The target is an Lrp/AsnC family transcriptional regulator.

Target sequence: MEVQTEMTGTLGKYYGNKIVTALIGIETDVNLVETIGRELAKENNVEDVLIVTGQFDIVLKVRFPDYEEFQRFIVNRLSRMSGIKGSKTMMVLSIKKEMGKNLGA

Starting minibinder sequence: SKELLRILVVHFLMVFGFQIFRNKGLKNVDEFKEFFDESVEEVVEAGSVDAIRELAKEAGIDSKKVDKTLKKKIKHLENQ

Predicted starting complex, target first:
Amino acid sequence: MEVQTEMTGTLGKYYGNKIVTALIGIETDVNLVETIGRELAKENNVEDVLIVTGQFDIVLKVRFPDYEEFQRFIVNRLSRMSGIKGSKTMMVLSIKKEMGKNLGA
Amino acid sequence: SKELLRILVVHFLMVFGFQIFRNKGLKNVDEFKEFFDESVEEVVEAGSVDAIRELAKEAGIDSKKVDKTLKKKIKHLENQ
């Protein structure tokens, strides 16, 4: 359909062909933090899994080749994982320093 | 502009995807993609950021968080 094609093209320009980097804060059942952390550490596109204190129990850093793969992770993996009470996504707009390296971007 | 609105609604849907999926009772990736595509078209047709706020309200998302999220994206685009 013509409308679908134009929307796909526009999304492709701004998101479809761009790497998606995000931090994801996760609240878990208190007894499942370690289990969920270990399961998330198995994911290839999850670069960091940090068990933290504060508002969240786990913080992830993720990187996906496009927004469709990111959405699949959110819907098929994160949303279906037992013991996740909630999550908040922090889309990364630019990286100024990573792995101790100043990127300037 | 319609291009700016496309960028903003897509950003909104990406940032709040988990809450939208849970709160709207969507069942799978295909339903999320359908909602995603319909939402983009709705906002672009409405021609206003207010349509994004209405989507957020329907999904139980705090409008102040949405406004902060969109403002930051706009500022980032202006600095590109």

Every structure and outcome below is a computed prediction, and none has been measured.

## Variant 1: F36T

F36T, in binder helix 2, leaves predicted affinity about the same. The phenylalanine rests against the target's L11, Y67 and Q71, which the smaller threonine only grazes, while binder D37 gains a contact with target M7. The aromatic ring therefore seems dispensable here. The starting sequence remains the working design, the best so far and the base for the next variant.

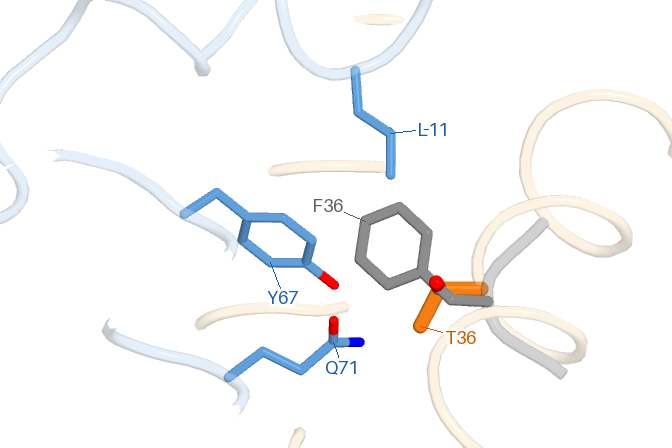
F36T beside target L11, Y67 and Q71, with the old side chain in gray, the new one in orange and target residues in blue. Dashes in these pictures mark polar contacts in a single prediction; the text follows the consensus of the predictions, so the two can differ.

## Variant 2: Q19D

With Q19D in helix 1, predicted binding is essentially unchanged. Glutamine lightly brushes the target's strand residues S87 and K88, whereas aspartate forms a salt bridge with K88. Elsewhere, binder K33 comes close to the like-charged target R72. That repulsion, or the cost of stripping water from the new ion pair, may cancel any benefit. The mutation is not kept.

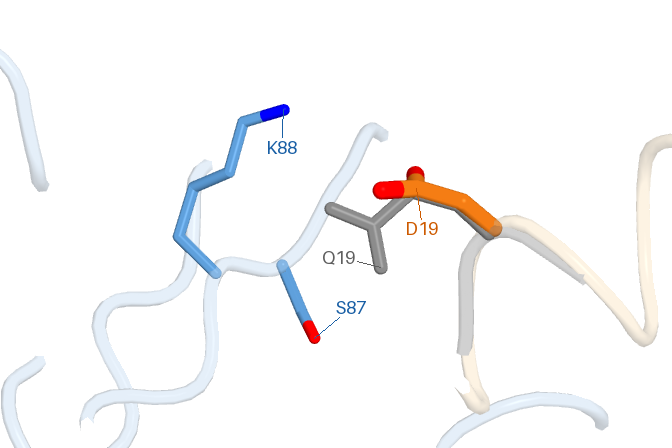
Q19D with target S87 and K88.

## Variant 3: F21W and K33R

Combining F21W in helix 1 with K33R in helix 2 makes predicted binding far weaker. In the working design, F21 lies against target V75 and S79, and K33 forms a salt bridge with target E68. The variant cannot be placed reliably on the target, so its contacts are unknown. Since arginine preserves the charge, the bulkier tryptophan is the likelier cause, but the two are not tested separately. Both are dropped.

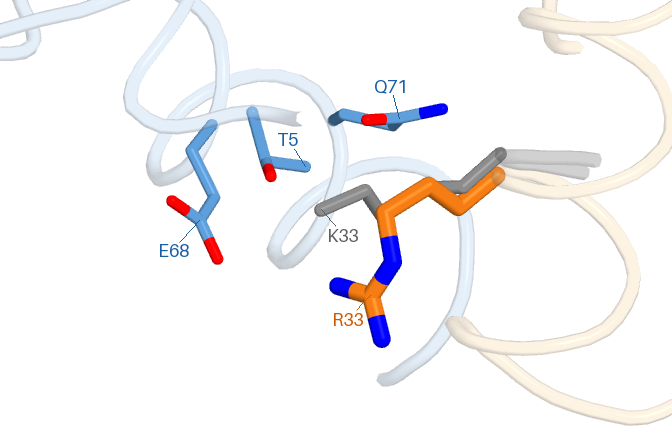
K33R with target T5, E68 and Q71.

## Variant 4: R6V

R6V, early in helix 1, is computed to be neutral. Arginine leans on target T10, and valine keeps that contact while also reaching target M7. Binder H76 gains a hydrogen bond to the backbone of target L93. These additions bring no clear benefit, though the result suggests that position 6 does not need a positive charge. The working design stays as it is.

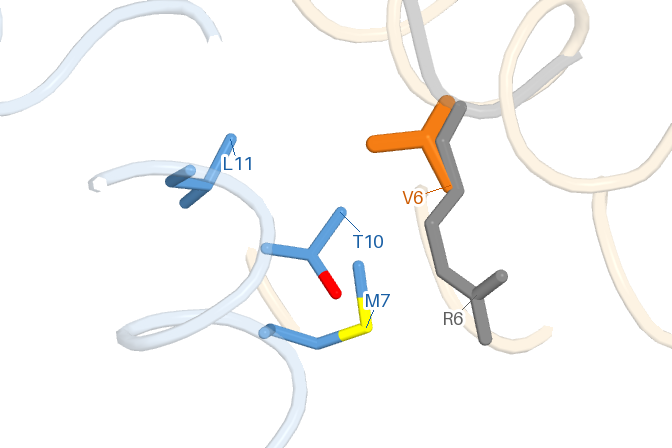
R6V near target M7, T10 and L11.

## Variant 5: F18T

The helix 1 mutation F18T is predicted to bind worse. Phenylalanine sits where a target helix meets a strand, touching I74, L78 and S79 on one side and G86 and S87 on the other. With threonine, no dependable bound arrangement emerges. A short polar side chain probably cannot span this site, and because the mutation comes alone, the loss can be assigned to position 18. The working design keeps its phenylalanine.

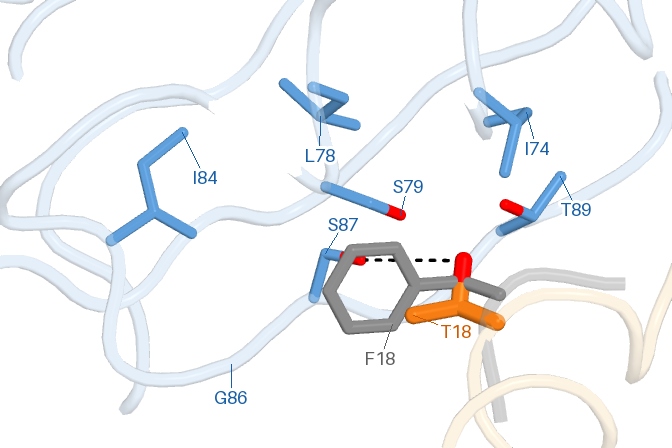
F18T among target I74, L78, S79, G86 and S87.

## Variant 6: L13F and F36R

Predicted affinity is higher with L13F in helix 1 and F36R in helix 2. Leucine 13 has no consistent partner on the target, and the new phenylalanine only skims target Q71. At position 36, arginine trades the ring's contacts with target L11, Y67 and Q71 for a hydrogen bond to Q71. Binder Q19 and R22 gain hydrogen bonds to the target backbone at S87 and S79, respectively, while binder F18 loses touch with target I74.

A long hydrogen bond donor plausibly suits the polar side chain of Q71, although neither mutation can take the credit alone. Both enter the working design.

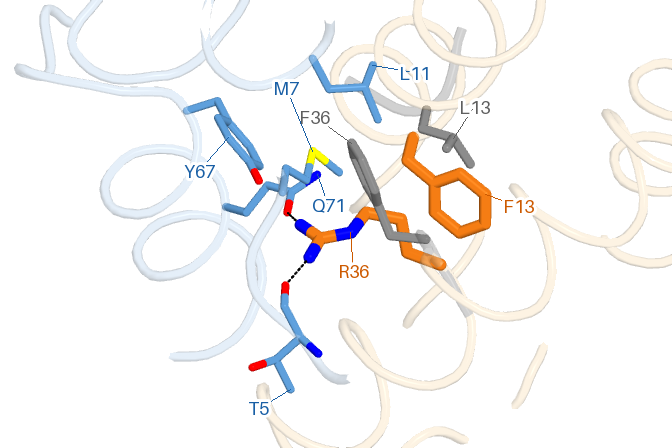
F36R and L13F with target M7, L11, Y67 and Q71.

## Variant 7: M14Y and F21L

M14Y and F21L, both in helix 1, are computed to be strongly unfavorable together. Methionine 14 nestles among the target's Y15, V20, Y67, F70 and M91, and binder F21 covers target V75 and S79. The variant's placement is too uncertain to give new contacts. A rigid tyrosine may fit poorly in a pocket that accepts a flexible methionine, and leucine may cover less surface than the ring it replaces. Neither is carried forward.

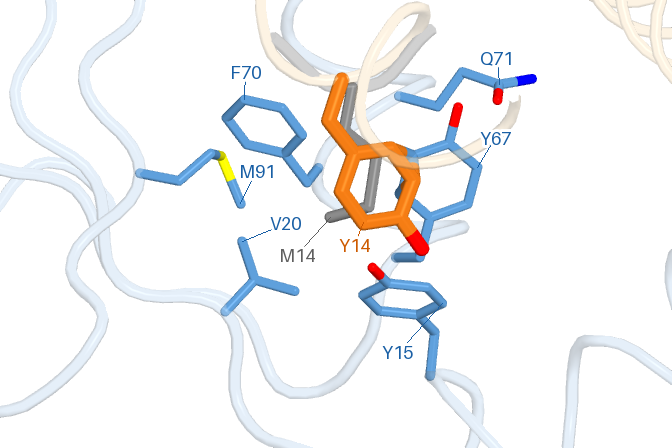
M14Y surrounded by target Y15, V20, Y67, F70 and M91.

## Variant 8: F18Y and K65E

The variant carrying F18Y in helix 1 and K65E in helix 4 is predicted to bind better. Tyrosine retains the ring's contacts with target S79, G86 and S87, and touches I74 in place of L78 and I84. At position 65, a lysine lying near the target's K88 becomes a glutamate that forms a salt bridge with it. Binder R22 loses its hydrogen bond to the backbone of target I84.

Turning repulsion into attraction is a reasonable explanation, and differs from Q19D, which paired with the same lysine by replacing a neutral residue. The tyrosine may contribute too. Both mutations join the working design.

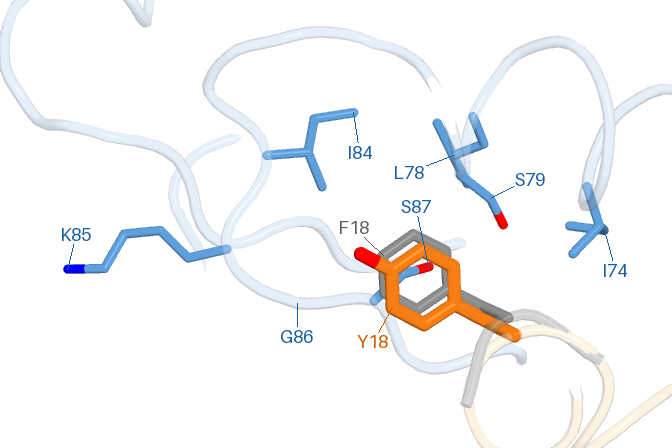
F18Y with target I74, L78, S79, I84, G86 and S87.

## Variant 9: M14Y and Y18E

Pairing M14Y with Y18E lowers predicted affinity sharply. Tyrosine 14 touches target Y15, Y67 and M91 but lacks methionine's contacts with V20 and F70. Glutamate 18 stays against target I74 and hydrogen bonds to S87, yet gives up S79 and G86. Binder Q19 also loses its bond to the backbone of target S87. The new polar contact apparently cannot repay poorer packing at two neighboring turns of helix 1, and the pair is discarded.

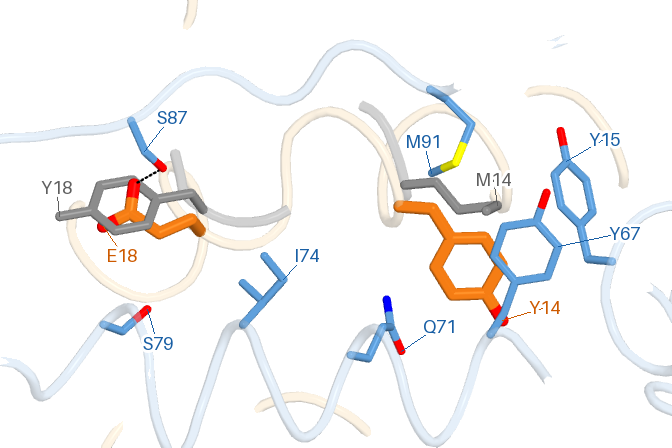
M14Y and Y18E with target Y15, Y67, I74, S87 and M91.

## Variant 10: R36P and D37S

R36P and D37S, adjacent in helix 2, give much weaker predicted binding. In the current working design, R36 makes both a salt bridge with target E68 and a hydrogen bond to target Q71. Proline makes neither and rests on target L11. Serine 37 just reaches target G9 and T10, where aspartate had no stable contact.

Elsewhere, the binder gains contacts with target Y14 and V75 and loses others with S87 and L93. Since threonine is tolerated at position 36, proline's tendency to disrupt helices may add to the loss of arginine's polar bonds. The working design is unchanged.

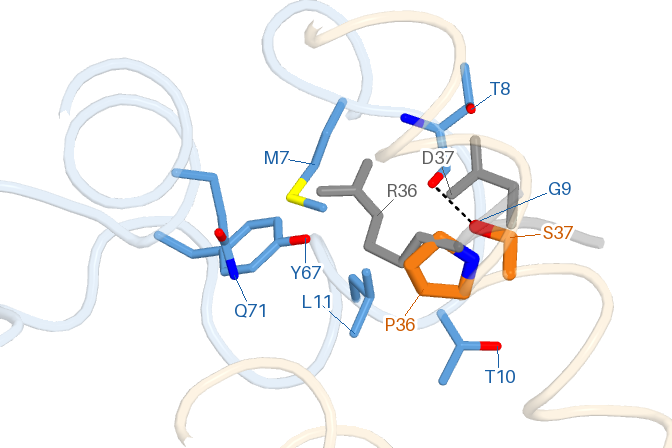
R36P and D37S near target G9, T10, L11, Y67 and Q71.

## Variant 11: Y18G and K27M

With Y18G in helix 1 and K27M in the following loop, the design is predicted to bind far worse. Glycine retains only faint contact with target I74 and S79, and none with G86 or S87. Residue 27 hydrogen bonds to target R80 through its backbone, so that bond survives the change of side chain. Binder F13 gains a backbone hydrogen bond to target Q71, and binder K72 leaves target L93. The missing ring is the likelier cause, in agreement with F18T. Neither mutation is retained.

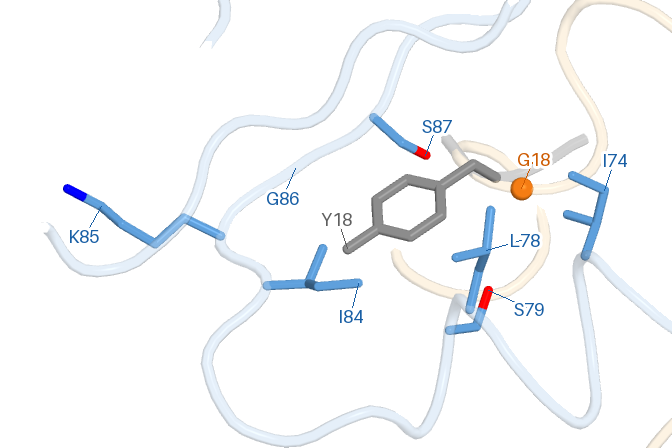
Y18G beside target I74, L78, S79, G86 and S87.

## Variant 12: E41K

The charge reversal E41K in helix 2 makes no appreciable difference to predicted affinity. Neither glutamate nor lysine holds a lasting contact with the target in this comparison, which probably explains the tolerance. Neighboring binder V40 picks up a contact with target M7, without evident benefit. The working design keeps E41.

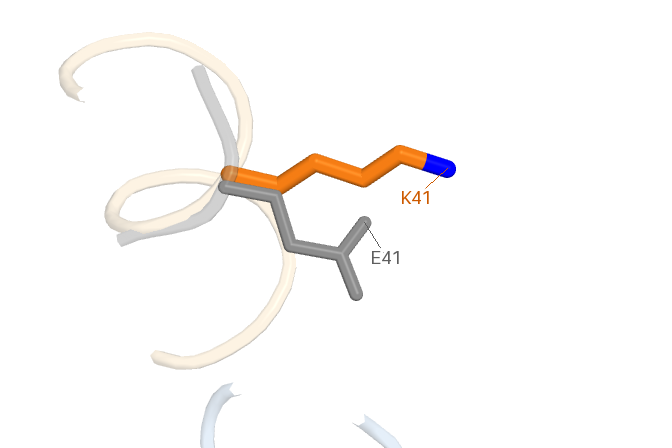
E41K, with no target residue near enough to be drawn.

## Variant 13: M14V and Y18L

Together, M14V and Y18L are computed to be unfavorable. Valine 14 keeps target Y67 and M91, loses V20 and F70, and meets T89, to which its backbone also hydrogen bonds. Leucine 18 touches target L78 instead of I74, while keeping S79, G86 and S87.

The binder also shifts on the target. Its V15, F16 and R22 gain interactions with target T89, K88 and I84, respectively, but its H11 and V15 leave target M91 and its K27 loses the bond to target R80. Hydrophobic character alone seems insufficient at this pair of positions, where length and shape probably matter too. The variant is set aside.

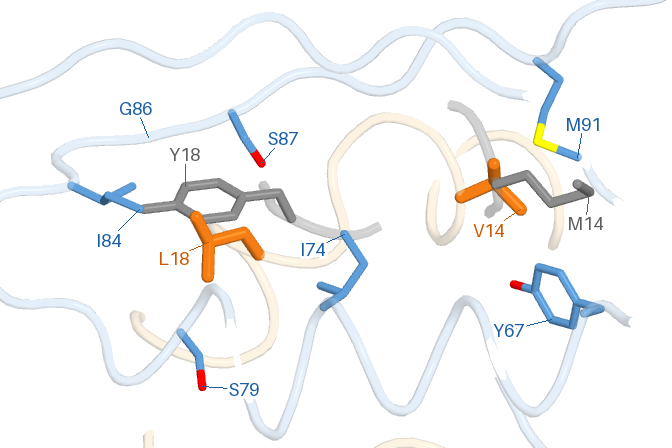
Y18L and M14V with target Y67, I74, S79, S87 and M91.

## Variant 14: R6A

R6A makes predicted binding much stronger. Arginine hydrogen bonds to target T10, whereas alanine settles against the nonpolar M7 and L11 of the same target helix. Further along binder helix 1, V10 reaches target Y67, H11 gains a backbone hydrogen bond to target Y15, and M14 adds target Q71.

A small residue that favors helices may let helix 1 seat more closely. Valine, which was neutral here, is bulkier and less suited to a helix, although it was tested on an earlier working design. R6A is carried forward.

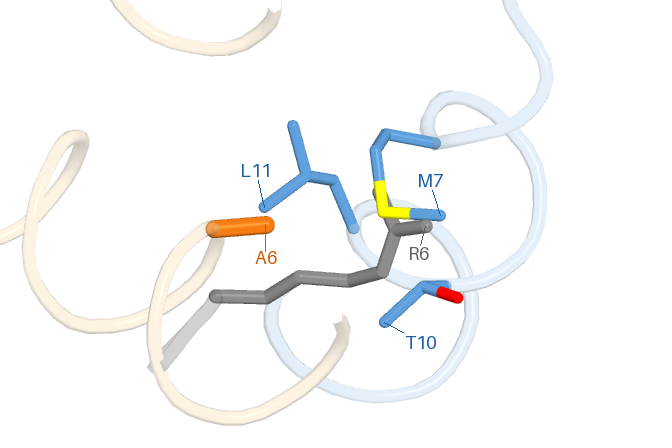
R6A beside target M7, T10 and L11.

## Variant 15: V40I and L77P

Predicted affinity is lower with V40I in helix 2 and L77P in helix 4. Valine 40 sits against target M7, while isoleucine makes only glancing contact with target L11. Leucine 77 rests on target Y14, a contact that proline fails to keep. Binder H11 loses its backbone bond to target Y15, and binder M14 and V44 part from target Q71 and M7, respectively. Either extra bulk at 40 or a disturbed helix end at 77 could be responsible. Neither mutation is adopted.

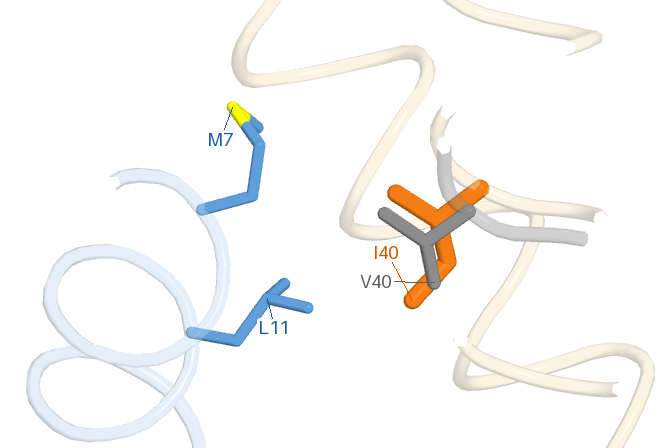
V40I with target M7 and L11.

## Variant 16: K2E and V10L

The helix 1 pair K2E and V10L is predicted to bind much worse. Lysine 2 lies along target M7, and glutamate loses that contact. Leucine 10 meets the same target residues as valine (L11, Y15 and Y67), so its own contacts do not explain the result. However, binder A6, V29 and V44 separate from target L11, V75 and M7, respectively. The larger leucine may wedge the surfaces apart, though the charge reversal could also matter. Both are left out.

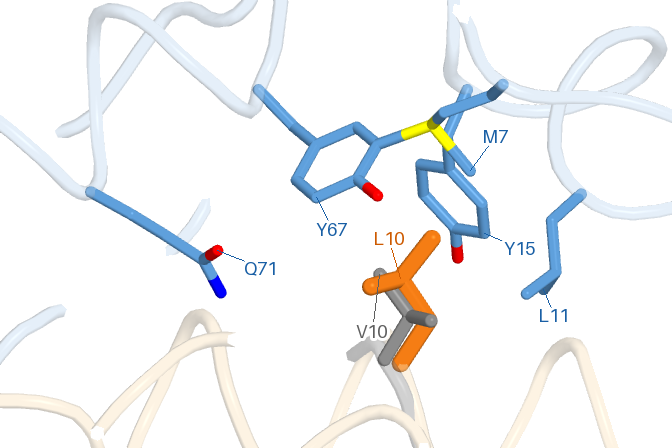
V10L among target M7, L11, Y15, Y67 and Q71.

## The final design

The best design overall is variant 14, which carries R6A, L13F, F18Y, F36R and K65E. It is predicted to bind far better than the start, and its interface is modelled with confidence.

Final sequence: SKELLAILVVHFFMVFGYQIFRNKGLKNVDEFKEFRDESVEEVVEAGSVDAIRELAKEAGIDSKEVDKTLKKKIKHLENQ

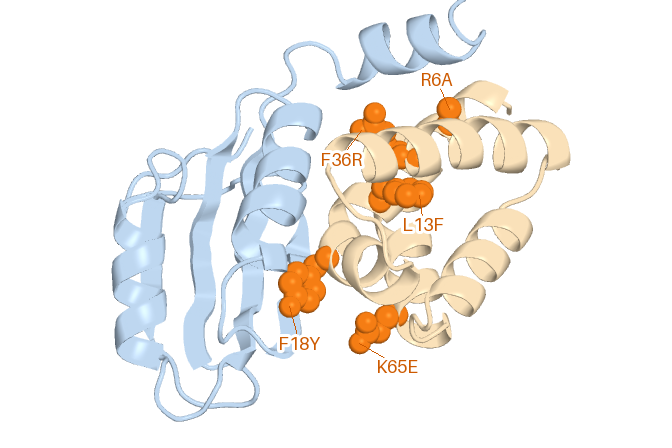
The whole final complex, with the target in pale blue, the binder in pale orange and the side chains that differ from the start as orange spheres.

## What this target wants from a binder

The predictions favor a closely seated helix 1, with small side chains toward its beginning and larger ones further along. Alanine at binder position 6, against target M7 and L11, is the only gain traced to a single mutation. Valine appears to suit position 10, facing target L11, Y15 and Y67. Position 14 does best with a flexible methionine in the pocket around target V20, Y67, F70 and M91, and position 21 with phenylalanine over target V75 and S79. The evidence at 10, 14 and 21 comes only from paired mutations. Position 18 favors an aromatic ring, phenylalanine or tyrosine, between target S79 and the strand at G86 and S87.

Around this core, the favored design matches the target's charges and polar groups. Binder R36 meets target E68 and Q71, binder K33 also pairs with E68, and binder E65 faces target K88. An added salt bridge does not always raise predicted affinity, as Q19D shows.

The predictions argue against small or acidic residues at binder position 18. With less certainty, because the mutations came in pairs, they also disfavor leucine at 10 or 18, tyrosine or valine at 14, tryptophan or leucine at 21, and proline at the helical contact positions 36 and 77.